# Fitting a helical minibinder to diamine N-acetyltransferase

The surface covered on bacterial diamine N-acetyltransferase was mostly helical, with exposed phenylalanine and leucine side chains, several acidic residues nearby and loops at the edges. A 92-residue minibinder lay against it using its second, third and fourth helices.

Target sequence: MFIKDKTITLRCAEPDDAELIFRWENDRGIWRVSGTHVPYSRFQIEQFLLGNNDLVTAKQLRLMINLNETGESIGCVDIFDYDGINQRAGLGILIDKEHRQQGYAKAALALCIEYLFHDVLLHQVYCSIDETNTESQRLFESLGFELCGKRKDWLKTNERYLDVFEYQLIKEYTNGQNRNKASQ

Starting binder: EELSPEMAAFERFRAEFDRAAVAFEADPDGEISPELVRALADIIQLFGEHGPRNPELAEAVRAFYREQKERHGDRFYELKRFAAAELQRREQ

Predicted starting complex, target first:
């Protein structure tokens, strides 16, 4: 599966990506949204990628972000907590330190959202962003995500608990479609 | 001289996979047999259980995966989805 624009391609992560993913997941300088605090071992990552990286059966899908010009992998998008009944999923993203703030995260998320809304047919996507990550809040707002809630003291740190902002993006339907299908 | 128990298990599961794969290869639109699914699930499970302590096994499974991906393309990913469901069932 390949989802692309002029600059980047999203592709399914493969077992051979496990070493790179492992280094990103354990790099304190990595920029990420909606990631785990407990790093998986390289073999745990590889095991997942060997067995299944599939939205339906594993309820998650990891996509690598590749630069079209070089073929280099610069980050990944995570689709998680897939719920086919309620037509929703969570999104996470990470970008390699050297490729931050060049528009790649926005481009990758836009491609992923297009795929989820038009091929997977989700009704909405969501993400969770801690209160200190104002850059990410702006990024997701620029993609049309709306603040829908706040969870107080959701993340423990060494110094204090952090609030987490919840954002959602509901698919917009064009010409003759009704967002509130269940109301009929 | 003798294979480690883990490599011996891999060779048995690979043989089961190869045997069950004859029908899979002969009919691109045919059913994916439960035997083929179980054999793939067994190989993946063996990697998870013993791969960290057995570099030879880990590389054998990696090479097997690359071979199947190259040989079968999209059909291999279909088979993987069934193997994933089988692995989930084993954990319950």
């Amino acid at each position: 599966m390949f989802i692309k624009d002029k600059t980047i391609t999203l592709r399914c992560a493969e077992p051979d990506d496990a070493e790179l993913i492992f280094r990103w997941e354990n790099d304190r300088g990595i920029w990420r949204v909606s990631g785990t605090h407990v790093p998986y071992s390289r073999f745990q990552i590889e095991q997942f990628l060997l067995g299944n990286n599939d939205l339906v059966t594993a309820k998650q899908l990891r996509l690598m972000i590749n630069l079209n010009e070089t073929g280099e992998s610069i980050g990944c998008v995570d689709i998680f907590d897939y719920d086919g009944i309620n037509q929703r999923a969570g999104l996470g993203i990470l970008i390699d330190k050297e490729h931050r703030q060049q528009g790649y995260a926005k481009a990758a998320l836009a491609l992923c959202i297009e795929y989820l809304f038009h091929d997977v047919l989700l009704h909405q996507v969501y993400c969770s962003i801690d209160e200190t990550n104002t850059e990410s809040q702006r990024l997701f707002e620029s993609l049309g995500f709306e603040l829908c809630g706040k969870r107080k003291d959701w993340l423990k740190t060494n110094e204090r608990y952090l609030d987490v902002f919840e954002y959602q993006l509901i698919k917009e339907y064009t010409n003759g479609q009704n967002r509130n299908k269940a109301s009929q | 001289e003798e294979l480690s128990p883990e490599m011996a298990a891999f060779e048995r599961f690979r043989a089961e996979f190869d045997r069950a794969a004859v029908a899979f290869e002969a009919d691109p639109d045919g059913e994916i047999s439960p035997e083929l699914v179980r054999a793939l699930a067994d190989i993946i499970q063996l990697f998870g259980e013993h791969g960290p302590r057995n570099p030879e096994l880990a590389e054998a499974v990696r090479a097997f995966y690359r071979e199947q991906k190259e040989r079968h393309g999209d059909r291999f990913y279909e088979l993987k989805r069934f193997a994933a469901a089988e692995l989930q069932r084993r954990e319950q």

All structures and effects described here were computed, and none was verified by measurement. Each variant was made from the best design so far, the working design, and compared with it.

## The Phe43 to Gly51 stretch of the target and its acidic neighbours

The first variant changed glutamate 1 to methionine, isoleucine 44 to phenylalanine and lysine 69 to valine. Glu1 had no lasting contact, Ile44 lay against target Leu50 and Gly51, and Lys69 formed a salt bridge with target Glu14. Predicted engagement improved, and all three mutations were kept. Phe44 covered the same residues, Val69 only grazed Glu14, and Met1 stayed free. The larger ring may have suited the opening beside the target's glycine, though its share was not isolated.

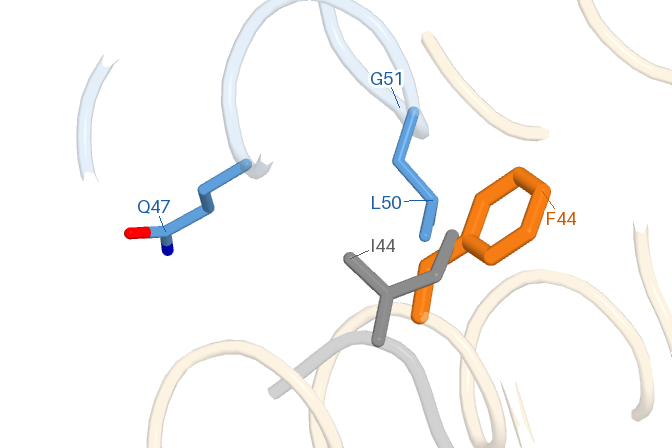
Isoleucine 44 to phenylalanine, with the old side chain gray, the new one orange, and target Gln47, Leu50 and Gly51 blue. Dashes in these pictures mark polar contacts in a single prediction; the text counts only contacts that most of the models share.

Next came proline 52 to glutamine with lysine 80 to tyrosine. Pro52 had rested on target Phe43, while Lys80 hydrogen-bonded to the backbone of target Leu49 and Leu50. In the model, the pair appeared to compromise binding severely and was dropped. No reliable pose emerged. Tyrosine probably could not reach the backbone carbonyls as a flexible lysine could, but either mutation might have been responsible.

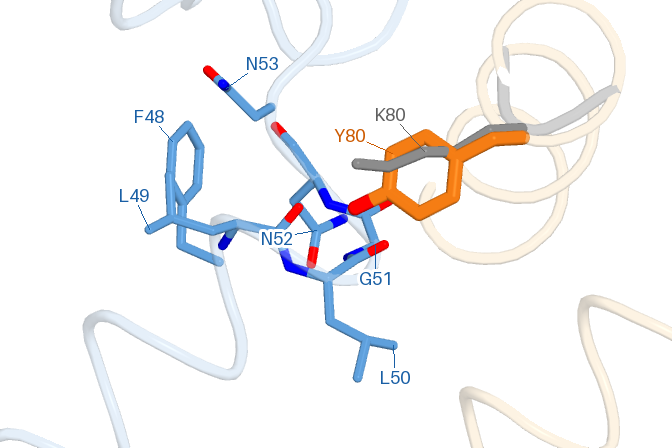
Lysine 80 to tyrosine, laid onto the earlier pose, near target Leu49, Leu50 and Gly51.

Glycine 48 to threonine and glycine 51 to isoleucine added side chains where the binder had only brushed target Phe43 and, from position 48, Gln47. Honestly, the prediction looked like a long step backward, and the glycines stayed. Thr48 made a backbone hydrogen bond with Gln47, and Ile51 met both target residues, but binder Phe47 and Pro52 lost Phe43. The added bulk seemed to displace existing packing.

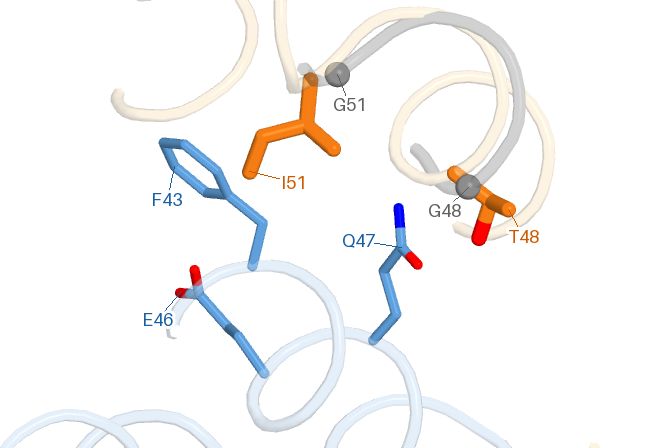
Glycine 51 to isoleucine and glycine 48 to threonine beside target Phe43, Glu46 and Gln47.

Arginine 62 to phenylalanine replaced a side chain that lay along target Glu46 and formed a salt bridge with it. Computed engagement fell far below that of the working design, with no dependable placement. As the only mutation, it suggested that this acidic spot needed the charge or reach of arginine.

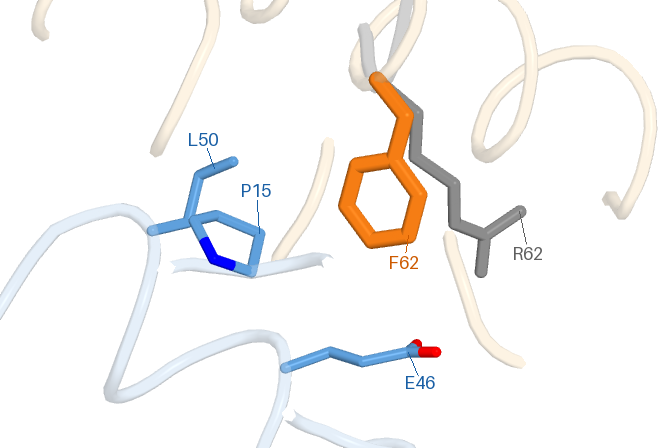
Arginine 62 to phenylalanine with target Pro15, Glu46 and Leu50.

Another variant combined proline 52 to arginine, valine 69 to isoleucine and lysine 80 to tyrosine. On the target, the originals had respectively contacted Phe43, grazed Glu14 and bonded to the Leu49 and Leu50 backbone. Modelled binding appeared to suffer badly, the pose was uncertain, and nothing was kept. A second failure involving Tyr80 cast suspicion on it, although position 52 had changed both times too.

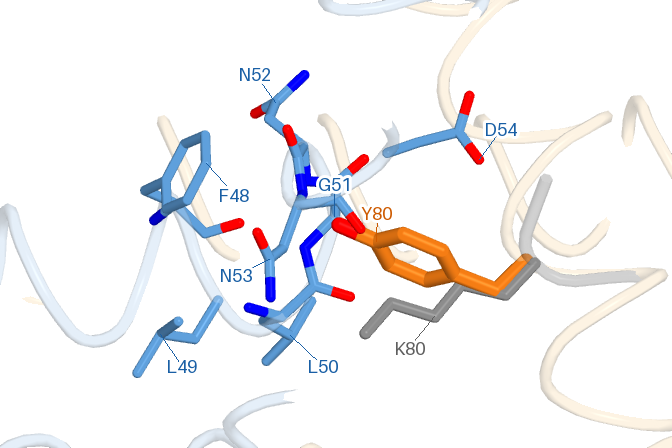
Lysine 80 to tyrosine, superimposed on the earlier pose, alongside target Phe48 through Asp54.

## The margins of the interface

Alanine 83 to valine altered a fourth-helix residue with no persistent target contact. The mutant looked like an improvement in the model and became the working design. Val83 just reached target Gly51. It may have filled a little space at the edge, but so light a touch hardly explained the gain.

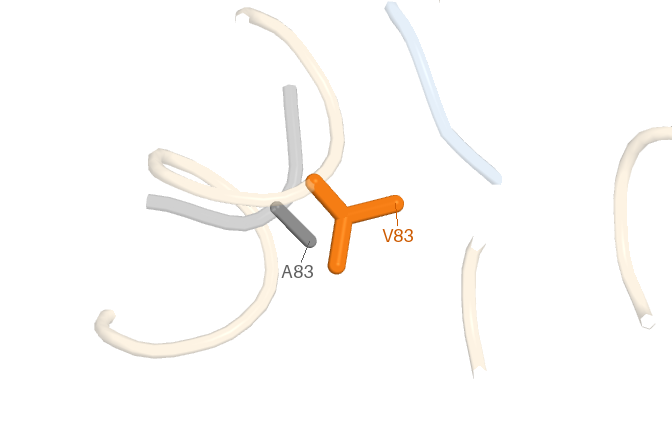
Alanine 83 to valine, with no target residue close enough to be drawn.

Proline 52 to glutamate was paired with histidine 72 to asparagine. The proline had leaned on target Phe43, and the histidine had no regular partner. Predicted engagement rose, and both mutations were carried forward. Glu52 still lay against Phe43, Asn72 remained uninvolved, and binder Arg81 lost target Asp54. Removing a proline might have eased the second helix, but the contacts offered no clear explanation, and neither mutation was tested alone.

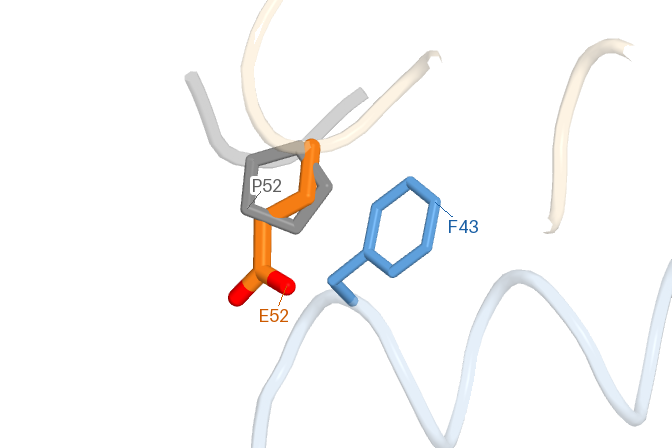
Proline 52 to glutamate next to target Phe43.

## The hydrophobic centre and surrounding polar contacts

Phenylalanine 47 to glutamine came with leucine 87 to glutamine and glutamine 88 to serine. Binder Phe47 had spanned target Phe43, Glu46, Gln47 and Leu50, while Leu87 covered target Gly51 and Gln88 met target Thr57. The set appeared to weaken predicted binding and was discarded. The glutamine at 47 retained only Phe43 and Leu50, Gln87 skimmed target Asn52, and Ser88 had no steady contact. Lost nonpolar packing probably outweighed a new backbone hydrogen bond between binder Phe44 and target Gln47.

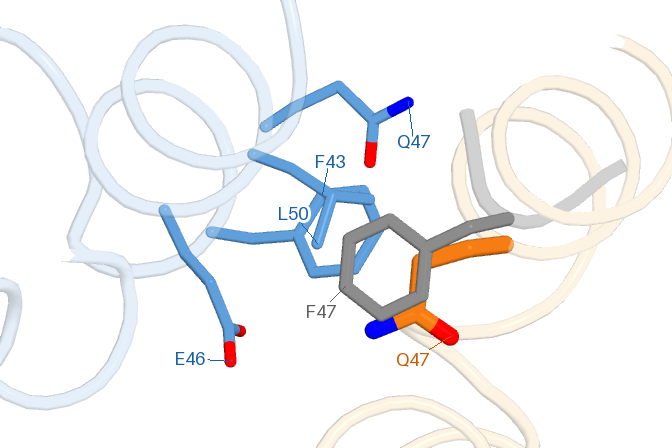
Phenylalanine 47 to glutamine among target Phe43, Glu46, Gln47 and Leu50.

Glutamate 52 to leucine and arginine 62 to glutamine changed the partners of target Phe43 and Glu46, respectively. Arg62 had also sat near the like charge of target Arg42. Frankly, this looked like a major setback in the model, which found no trustworthy pose. Any relief of repulsion seemed insufficient to pay for the salt bridge, though Leu52 might also have hurt.

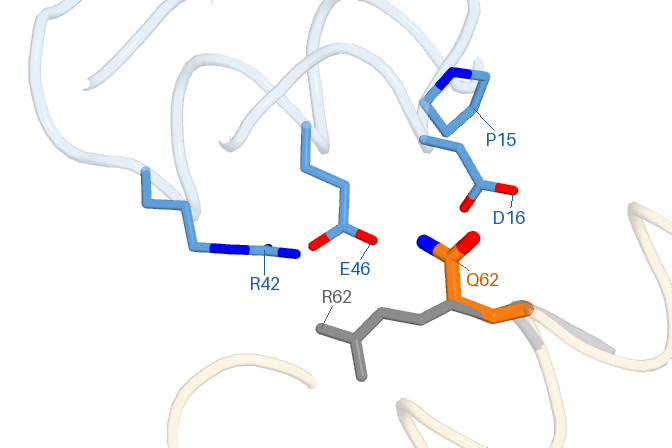
Arginine 62 to glutamine, laid onto the earlier pose, near target Pro15, Asp16, Arg42 and Glu46.

The next variant made three mutations: phenylalanine 47 to isoleucine, glutamate 52 to aspartate and tyrosine 65 to glutamine. Phe47 and Glu52 had shared target Phe43, and Tyr65 had hydrogen-bonded to target Glu14 while lying against it, Pro15 and Leu50. Expected engagement dropped sharply relative to the working design, and the binder could not be placed with confidence. Removing two aromatic rings plausibly hollowed out the interface, but the blame could not be divided.

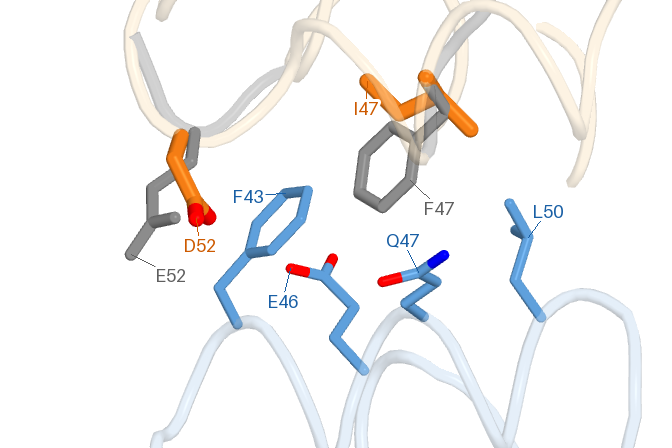
Phenylalanine 47 to isoleucine and glutamate 52 to aspartate, overlaid on the earlier pose, with target Phe43, Glu46, Gln47 and Leu50.

Phenylalanine 44 to methionine accompanied valine 69 to tyrosine and tyrosine 77 to histidine. Phe44 had covered target Leu50 and Gly51; Val69 had brushed target Glu14, to which Tyr77 hydrogen-bonded. By the calculation, binding appeared much poorer, so none was adopted. Met44 kept only Leu50, His77 scarcely reached Glu14, and Tyr69 settled on target Glu14 and Pro15. Binder Phe47 also lost target Gln47, and binder Val61 lost Leu50. The new tyrosine contacts apparently could not offset a looser centre and a missing hydrogen bond.

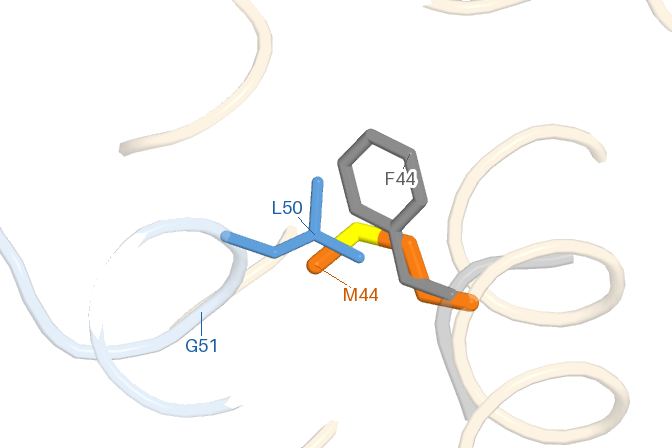
Phenylalanine 44 to methionine against target Leu50 and Gly51.

Lysine 80 to methionine and glutamine 88 to asparagine followed. Lys80 had bonded to the backbone of target Leu49 and Leu50, and Gln88 had rested on target Thr57. The prediction looked like a large step backward, with no credible pose. Methionine resembles lysine in shape but lacks its amine, so the result again pointed to those hydrogen bonds, without clearing Asn88.

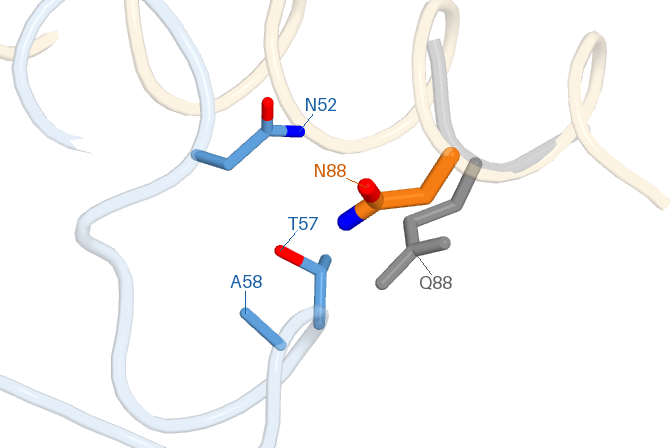
Glutamine 88 to asparagine, placed on the earlier pose, near target Asn52, Thr57 and Ala58.

Tyrosine 65 to tryptophan enlarged the ring that contacted target Glu14, Pro15 and Leu50. Modelled engagement was greatly reduced, and tyrosine stayed. Trp65 held Pro15 and Leu50 but lost Glu14, including the hydrogen bond, and binder Val61 came off Leu50. The site likely needed both tyrosine's hydroxyl and its narrower ring.

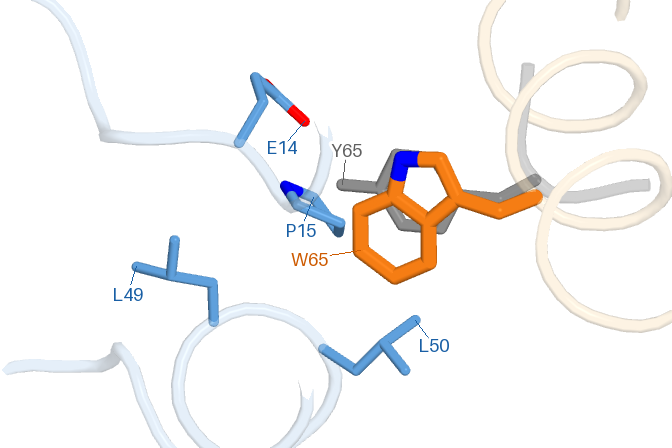
Tyrosine 65 to tryptophan with target Glu14, Pro15, Leu49 and Leu50.

Phenylalanine 47 to leucine put a smaller hydrophobic group in place of the ring spanning target Phe43, Glu46, Gln47 and Leu50. It appeared to compromise predicted binding heavily and was rejected. Leu47 reached only Phe43 and Gln47. Binder Phe44 and Leu87 lost target Gly51, and binder Val61 lost Leu50, suggesting that the ring helped seat its neighbours.

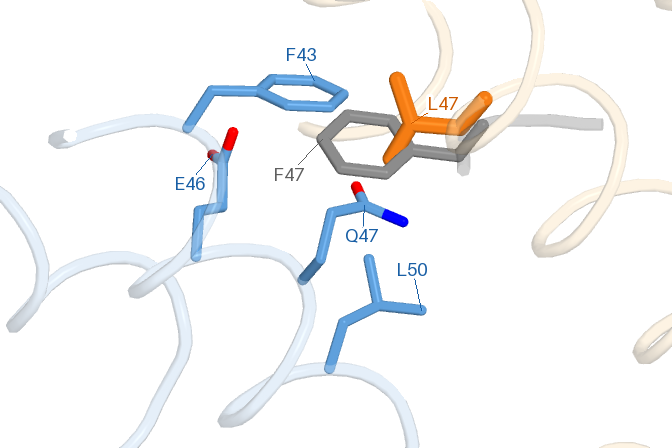
Phenylalanine 47 to leucine facing target Phe43, Glu46, Gln47 and Leu50.

## The acidic edge, the central helix and the Thr57 loop

Glutamate 52 to glutamine, arginine 66 to leucine and valine 69 to proline were tried together. On the target, Glu52 had touched Phe43, Arg66 had formed a salt bridge with Asp16, and Val69 had skimmed Glu14. Honestly, the modelled mutant looked far worse than the working design and had no reliable pose. Removing the charge pair and putting proline inside the third helix were both plausible causes.

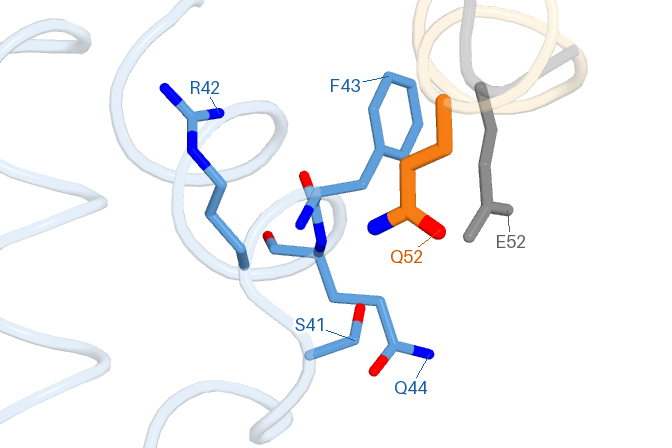
Glutamate 52 to glutamine, laid onto the earlier pose, beside target Ser41, Arg42, Phe43 and Gln44.

Phenylalanine 47 to valine and valine 69 to leucine changed the central ring and the light contact with target Glu14. Computed engagement declined, and neither was retained. Leu69 now lay against Glu14, but Val47 only grazed target Phe43, Gln47 and Leu50, and binder Leu87 lost target Gly51. Valine was presumably too short, although the contacts did not explain why this variant suffered less than the Leu47 one.

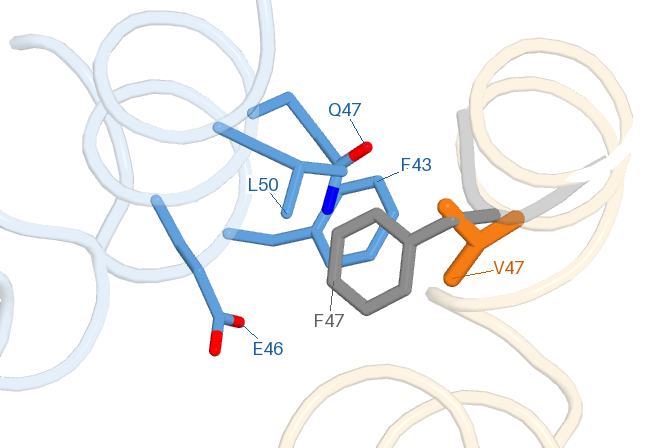
Phenylalanine 47 to valine opposite target Phe43, Glu46, Gln47 and Leu50.

Glycine 48 to alanine and alanine 84 to leucine enlarged two small residues. Gly48 had lightly touched target Phe43 and Gln47, and Ala84 target Gly51, Asp54 and Thr57. The pair appeared to impair binding in the model and was set aside. Ala48 pressed on Gln47, and Leu84 on target Asn52, Thr57 and Ala58. However, binder Phe44 lost target Gly51, Val61 lost target Leu50, and Lys80 lost its bond to target Leu49, as though the bulk had wedged the surfaces apart.

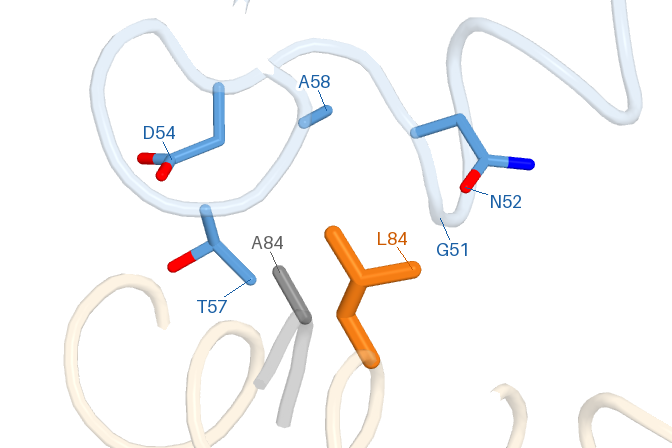
Alanine 84 to leucine near target Gly51, Asn52, Asp54, Thr57 and Ala58.

## The whole interface

The best design carried Met1, Phe44, Glu52, Val69, Asn72 and Val83. Its predicted binding was far better than that of the starting design, and its interface was modelled with confidence.

Final binder: MELSPEMAAFERFRAEFDRAAVAFEADPDGEISPELVRALADIFQLFGEHGERNPELAEAVRAFYREQVERNGDRFYELKRFVAAELQRREQ

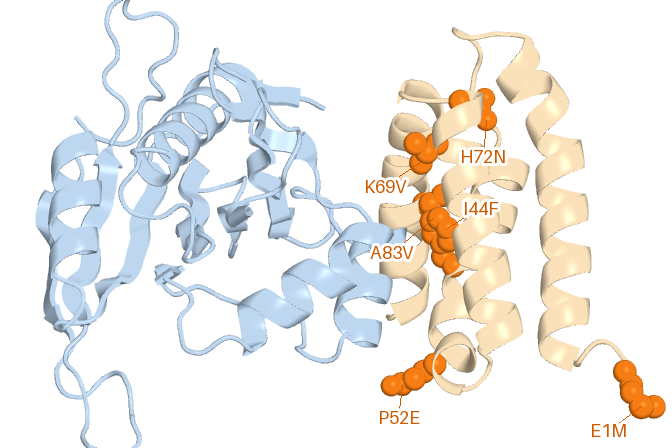
The final complex, with the target pale blue, the binder pale orange and side chains that differ from the start as orange spheres.

The predictions favored aromatic cover around target Leu50. Binder position 47 needed phenylalanine, since every variant with a smaller residue there fared worse, and position 65 preferred tyrosine, which also hydrogen-bonded to target Glu14. Binder Phe44, Val61 and Leu87 completed the nonpolar cover over target Leu50 and Gly51, and valine outperformed alanine at 83.

Around that centre, the favored designs kept binder Arg62 and Arg66 opposite target Glu46 and Asp16, Tyr77 bonded to target Glu14, and Lys80 donating hydrogen bonds to the target backbone. Of these, only Arg62 was tested alone. Glutamate was accepted at binder position 52, and the salt bridge from position 69 was dispensable. The predictions argued against shrinking the central rings, removing the charges at 62, 66 or 80, or adding bulk at binder positions 48, 51 and 84, where new contacts came at the expense of established ones.